Interviewer: The target is glutaredoxin from Gammaproteobacteria: MKNIKVLGSGCANCRKTCQVIEEVAFDAGETIQLEKVDAIEEIARYGILRTPGVVMDGKVVHSGGVPEREKVAQWFAHH

The starting antibody Fv, numbered sequentially along each chain, is: VH: EVQLVQSGAEVKKPGSSVKVSCKASGYTETKFDASWVRQAPGQGLEWMGVIDTKFDEINYAQKFQGRVTITADESTSTAYMELSSLRSEDTAVYYCARFVTRGGHLSTYWGQGTLVTVSS VL: NFMLTQPHSVSESPGKTVTISCTRSSGSIGSDLLQWYQQRPGSAPTTVIYEFKRRMSGVPDRFSGSIDSSSNSASLTISGLKTEDEADYYCQSNDLEDPRFVFGGGTKLTVL

Modelled complex:
């Protein structure tokens, strides 16, 4: 099971990002736990300049815009 | 200590280009962001754009879109800003700035500035 | 997208307290991290406050930052004013959703 945080204020891109991650995880047969983080001080701890941010198992894997499905698939490919 | 050191002052003719560099030291990570900000004489700070090498993202202020190119060399921790089709209004001090994460907090460091004078 | 508005100038006597405001035009002041920069004449900006209220290392505790949701503004407060505090002060936020830096117009602090 992979722990995924989506950093952002609940905007449309943050919601789309959650949807893309859930869809790609489903297609890859991956079990995930997805959490939305909207507290600005918590978001700041990850050092991103642009939302939505994505944190997978404690590491920032994405900052800014809705990630492409191919990029998200790469997060699941090797671990 | 993070330090940002910029290339030296330049005098340019209208219609030419300038490329300013900004090298970081005291920074242990290979991935970085760098923003470029300019200040015309007697004026405030004006953001030009940012590069974030962690996520391969570049964003330009609309005013400079098409004239500015921001690049980075991760191996030397150096960012570059190139401004083309220079005019007298582009006479300014050009600064680089970086947001650096330390102890879970994001703080800003500034370069010393590079004066670019555009005169005929 | 939003703008940050600062007073053009403020002045106060040594030893007194000054507050510099930074008002956000749209969206909540707390939605994007806010910094305060000091720029002395002829020098590059330096960070005095980041993340709304955190002091940069080496900045005296007489510098403080705050935000006020009711006025949708941030404030830089400098107590025990010294002549070396005479500088231009800028607030700045990143627009995390529309990636750009937003600067206030700057405030010239004069210590008389």
């Amino acid at each position: 099971m992979k722990n995924i945080k989506v950093l952002g204020s609940g905007c449309a891109n943050c919601r789309k990002t959650c949807q893309v991650i859930e869809e790609v995880a489903f297609d890859a047969g991956e079990t995930i736990q997805l959490e939305k983080v909207d507290a600005i001080e918590e978001i700041a701890r990850y050092g991103i300049l642009r939302t939505p941010g994505v944190v997978m198992d404690g590491k920032v894997v994405h900052s800014g815009g809705v990630p492409e499905r191919e990029k998200v698939a790469q997060w699941f490919a090797h671990h | 200590e993070v330090q940002l050191v910029q290339s030296g002052a330049e005098v340019k003719k209208p219609g030419s280009s300038v490329k300013v560099s900004c090298k970081a030291s005291g920074y242990t990570e290979t991935k970085f962001d760098a923003s470029w900000v300019r200040q015309a004489p007697g004026q405030g700070l004006e953001w030009m754009g940012v590069i974030d090498t962690k996520f391969d993202e570049i964003n330009y202020a609309q005013k400079f879109q098409g004239r500015v190119t921001i690049t980075a060399d991760e191996s030397t921790s150096t960012a570059y800003m190139e401004l083309s089709s220079l005019r007298s209004e582009d006479t300014a001090v050009y600064y680089c700035a970086r947001f650096v994460t330390r102890g879970g907090h994001l703080s800003t460091y500034w370069g010393q500035g590079t004066l670019v004078t555009v005169s005929s | 997208n939003f703008m940050l508005t600062q007073p053009h100038s403020v002045s106060e006597s040594p030893g007194k307290t000054v507050t510099i405001s930074c008002t956000r035009s749209s969206g909540s002041i707390g939605s994007d991290l806010l910094q305060w920069y000091q720029q002395r004449p002829g020098s590059a900006p330096t960070t005095v406050i980041y993340e709304f209220k955190r002091r940069m290392s080496g900045v005296p505790d007489r510098f403080s930052g705050s935000i006020d949701s009711s006025s949708n503004s941030a404030s830089l407060t400098i107590s025990g004013l010294k002549t070396e505090d005479e500088a231009d002060y800028y607030c700045q936020s990143n627009d995390l959703e529309d990636p750009r830096f937003v600067f206030g117009g700057g405030t010239k602090l004069t210590v008389l």

Designer: Every structure and outcome here is a computed prediction, and none is measured.

Interviewer: For the first trial, how does heavy T101H affect affinity?

Designer: Predicted affinity increases. In CDR-H3, threonine only grazes target Arg45 and Gly47. Histidine hydrogen-bonds to the Arg45 backbone and rests against target Tyr46 and Gly47, so its larger ring probably fits this helix end better. This becomes the reference, the design that later replacements build on and are compared with.

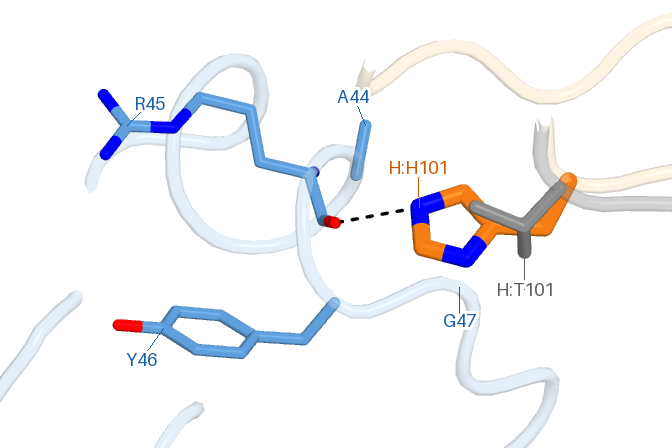
Heavy T101H is shown with the old side chain gray, the new one orange, and target Ala44, Arg45, Tyr46 and Gly47 blue. Here and below, any dashes link polar atoms that lie close in one sampled model; some don't hold up in repeat predictions, and the text doesn't count them.

Interviewer: Would heavy E57L be a gain or a loss?

Designer: Neither one, as modelled. This CDR-H2 position trades a salt bridge with target Arg50 for nonpolar contact with it, suggesting the charge is dispensable. The reference keeps glutamate.

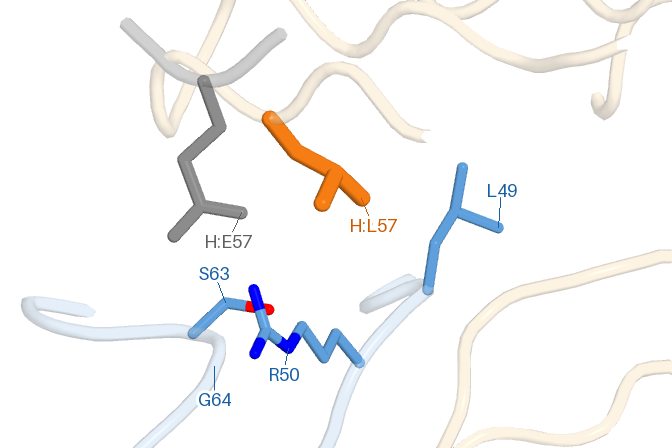
Heavy E57L is shown with target Leu49, Arg50, Ser63 and Gly64.

Interviewer: Is binding impaired by light E97N?

Designer: Yes, predicted binding is impaired. The CDR-L3 glutamate hydrogen-bonds to target Ser9 and lies against Cys11. The shorter, neutral asparagine bonds to target Thr51 instead, which apparently does not repay the lost reach or charge. Glutamate stays.

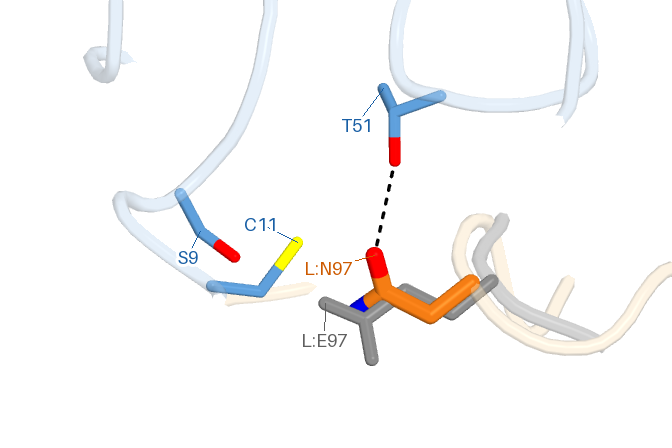
Light E97N is shown with target Ser9, Cys11 and Thr51.

Interviewer: True or false: heavy G104E makes a weaker binder.

Designer: True, it is predicted to be weaker, so glycine stays. This CDR-H3 glycine just brushes target Ala44 and Arg45. Glutamate forms a salt bridge with Arg45, but heavy His101 loses its bond to that residue's backbone. A side chain here may disturb how the loop sits.

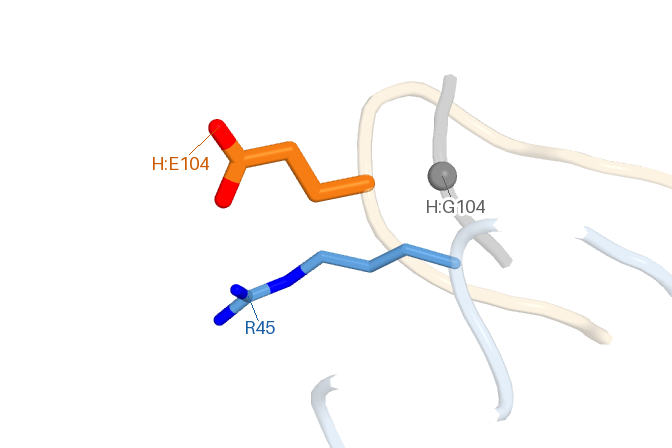
Heavy G104E is shown with target Arg45.

Interviewer: Does light L96F make a better or a worse binder?

Designer: Neither; predicted binding stays comparable, and leucine remains. Both CDR-L3 residues touch target Leu49 and Thr51 and form a backbone-to-backbone hydrogen bond with Thr51. Phenylalanine also reaches target Ile40 and Arg50 without evident benefit, so the shared contacts may be what matters.

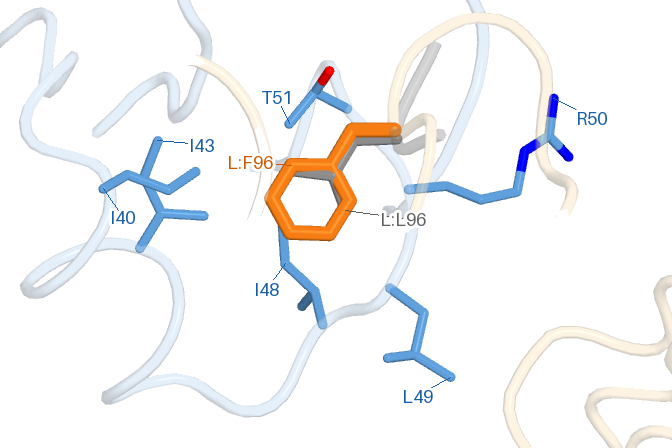
Light L96F is shown with target Ile40, Ile43, Ile48, Leu49, Arg50 and Thr51.

Interviewer: Would light S31V disrupt binding?

Designer: No, modelled binding looks undisturbed. Serine and valine alike only skim target Ile40 from CDR-L1, probably too peripherally for hydrophobicity to help. The reference is unchanged.

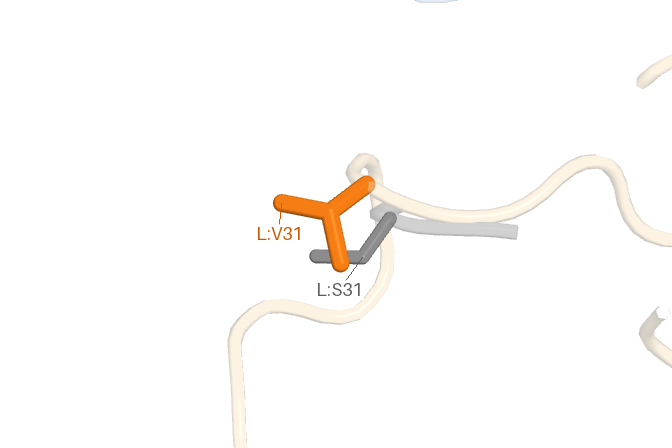
Light S31V is shown with no target residue near enough to draw.

Interviewer: What does heavy E57Q do to affinity?

Designer: It has no discernible predicted effect and is not kept. Glutamine exchanges the salt bridge for hydrogen bonds to target Arg50 and the backbone of target Ser63. Again, neutral contacts seem able to stand in for the charge pair.

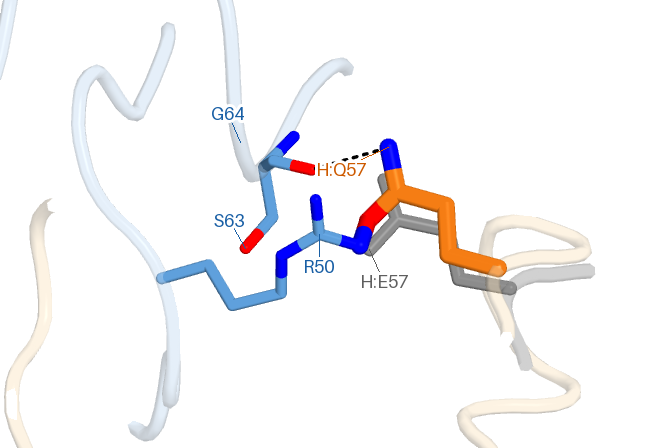
Heavy E57Q is shown with target Arg50, Ser63 and Gly64.

Interviewer: Is heavy F99M a gain or a loss?

Designer: Neither, by prediction. The CDR-H3 phenylalanine sits against target Leu49, which methionine hardly reaches. Heavy Asp52 now meets that leucine, perhaps compensating. Phenylalanine stays.

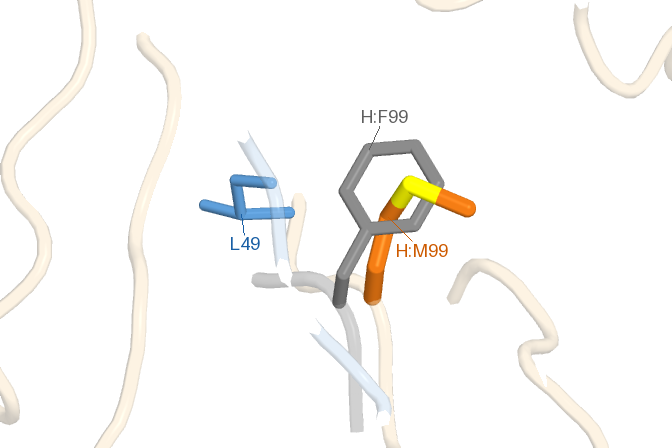
Heavy F99M is shown with target Leu49.

Interviewer: Is binding impaired by heavy K54R + E57N?

Designer: Not at all; predicted binding is enhanced, and both CDR-H2 replacements enter the reference. Heavy Lys54 only grazes target Val60, whereas arginine hydrogen-bonds to the backbone of target Gly47. Heavy Asn57 gives up the salt bridge but lies against target Arg50, hydrogen-bonding to it and to the target's Ser63 backbone. Glutamine makes similar bonds without a gain, which hints at a role for the arginine, but neither replacement is tried alone.

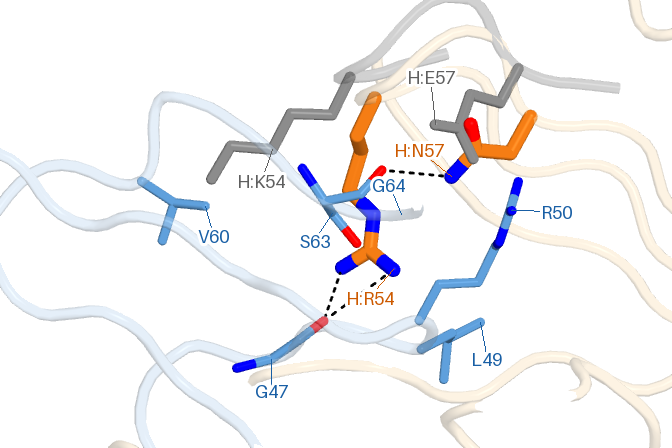
Heavy K54R + E57N is shown with target Gly47, Leu49, Arg50, Val60, Ser63 and Gly64.

Interviewer: True or false: heavy F99V weakens binding.

Designer: False; computed binding barely shifts. Valine still touches target Leu49. Heavy Leu106 gains contact with target Ala44, while heavy Asn57 loses its hydrogen bond to target Arg50. A ring seems unnecessary here, though the reference retains it.

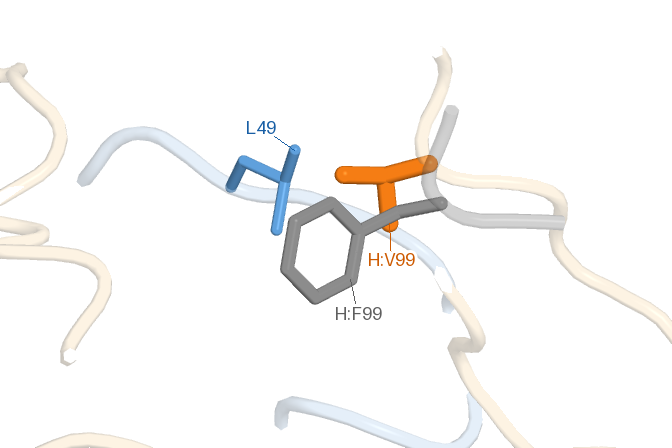
Heavy F99V is shown with target Leu49.

Interviewer: Is the binder better or worse with heavy F55L + G104A?

Designer: Far worse in the prediction, so neither is kept. In CDR-H2, leucine touches target strand residues Val60, His62 and Ser63, as phenylalanine does, while the alanine only brushes target Arg45. Elsewhere, heavy Asn57 loses its hold on target Arg50, and heavy Phe99 comes away from target Leu49. The loops may be shifting, but this trial cannot say which replacement is responsible.

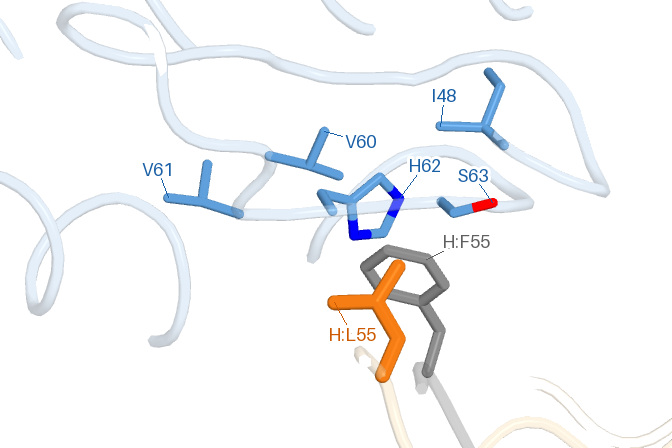
Heavy F55L is shown with target Ile48, Val60, Val61, His62 and Ser63.

Interviewer: Would light P99F disrupt binding?

Designer: No, it greatly enhances predicted binding and joins the reference. The CDR-L3 proline touches target Arg50; phenylalanine covers both Arg50 and Leu49, and light Phe101 now meets that leucine too. Burying this hydrophobic side chain plausibly outweighs what is lost: heavy Asn57's packing against target Arg50, and light Glu97's hydrogen bond to target Ser9. That bond therefore looks dispensable.

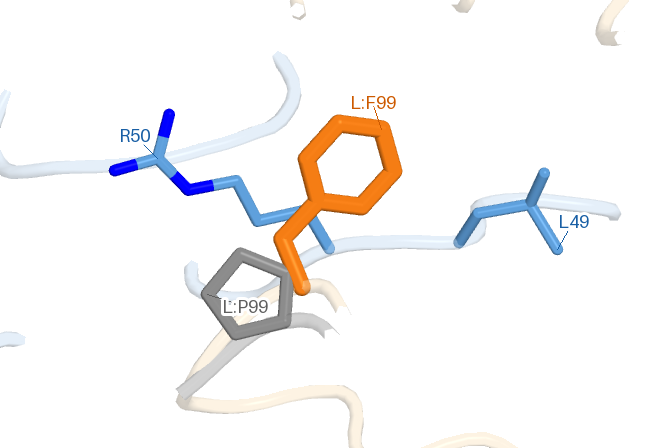
Light P99F is shown with target Leu49 and Arg50.

Interviewer: How does light D98E affect affinity?

Designer: No discernible effect is predicted. Although it lies in CDR-L3, this position makes no lasting target contact with either acid. Aspartate stays.

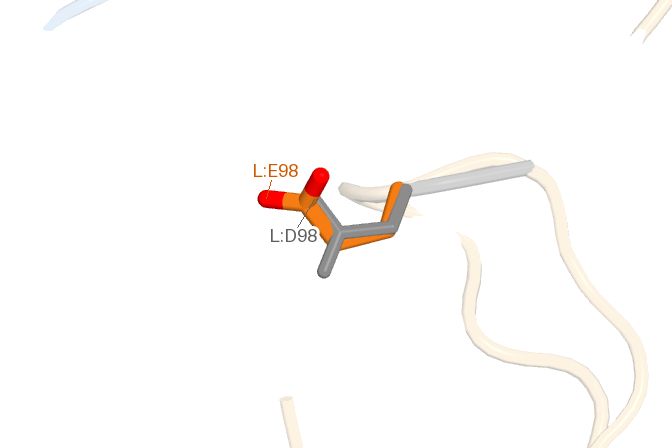
Light D98E is shown with no target residue near enough to draw.

Interviewer: Would heavy D52L + H101M be a gain or a loss?

Designer: A large predicted loss, so the reference stands. In CDR-H2, leucine presses on target Leu49, which aspartate only grazes, but light Phe99 loses its contact there. Methionine lies against target Arg45 without histidine's backbone bond or its contacts with target Tyr46 and Gly47. Crowding around Leu49, losing the histidine, or both could explain it.

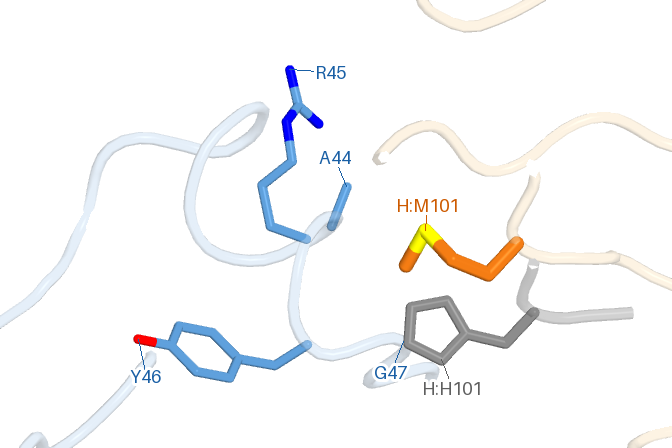
Heavy H101M is shown with target Ala44, Arg45, Tyr46 and Gly47.

Interviewer: Does heavy F99I impair binding?

Designer: No, predicted binding is preserved. Isoleucine maintains contact with target Leu49, light Phe101 loses it, and heavy Leu106 picks up target Ala44. The exchange appears even, and the reference is unchanged.

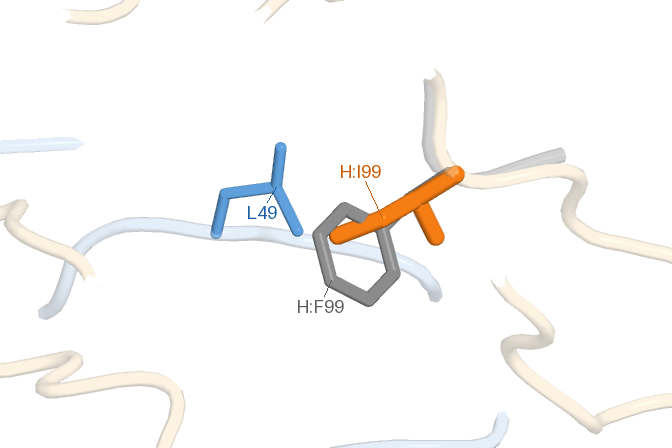
Heavy F99I is shown with target Leu49.

Interviewer: True or false: heavy D33A + H101L makes a weaker binder.

Designer: False; modelled binding hardly moves, and the pair is not adopted. In CDR-H1, alanine gives up most of aspartate's contact with target Leu49. Heavy Leu101 still touches target Gly47 but loses Tyr46 and the Arg45 backbone bond. Heavy Phe55, light Phe52 and light Glu97 also part from target Val61, Ile40 and Cys11, respectively. The contacts do not explain this tolerance, which cautions against calling histidine essential.

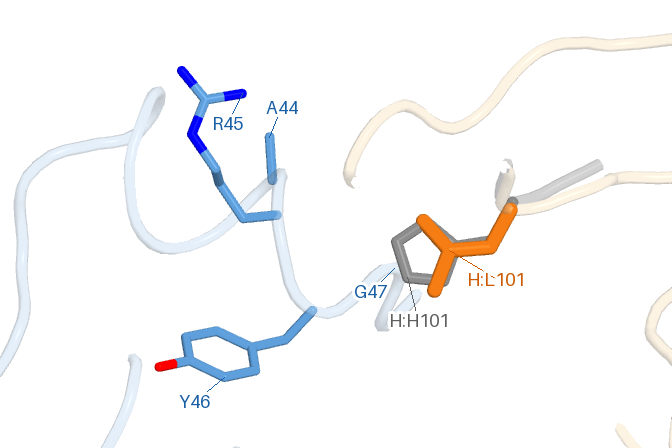
Heavy H101L is shown with target Ala44, Arg45, Tyr46 and Gly47.

Interviewer: Which design is best overall?

Designer: The one carrying heavy T101H + K54R + E57N and light P99F. It is predicted to bind far better than the start, with a confidently modelled interface: VH: EVQLVQSGAEVKKPGSSVKVSCKASGYTETKFDASWVRQAPGQGLEWMGVIDTRFDNINYAQKFQGRVTITADESTSTAYMELSSLRSEDTAVYYCARFVHRGGHLSTYWGQGTLVTVSS VL: NFMLTQPHSVSESPGKTVTISCTRSSGSIGSDLLQWYQQRPGSAPTTVIYEFKRRMSGVPDRFSGSIDSSSNSASLTISGLKTEDEADYYCQSNDLEDFRFVFGGGTKLTVL

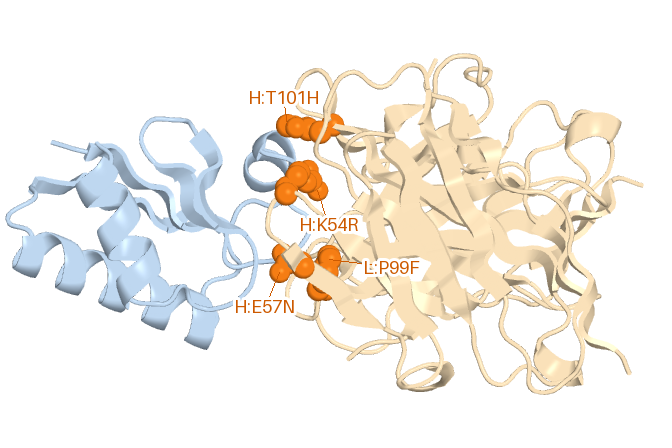
The final complex is shown with the target pale blue, the binder pale orange, and side chains that differ from the start as orange spheres.

Interviewer: What does this target want from a binder?

Designer: The predictions chiefly favor enclosing the target loop at Leu49 and Arg50. Light Phe99 covers both, while heavy Asp33, heavy Phe99, light Leu96 and light Phe101 surround the leucine. Heavy position 99 accepts every hydrophobic residue tried, and light position 96 takes leucine or phenylalanine, keeping its backbone bond to target Thr51.

Around that center, they favor hydrogen-bond donors that reach the target backbone: heavy His101 to Arg45 and, as a pair, heavy Arg54 to Gly47 and heavy Asn57 to Ser63. Heavy position 57 needs no negative charge. The favored design also keeps aromatic heavy Phe55 on the target strand from Val60 to Ser63, and hydrophobic light Leu33 and Phe52 on target Ile40.

They disfavor asparagine at light position 97, glutamate in place of heavy Gly104 and, most strongly, heavy F55L + G104A and heavy D52L + H101M. A new salt bridge or hydrophobic contact is best judged alongside the neighboring contacts it displaces.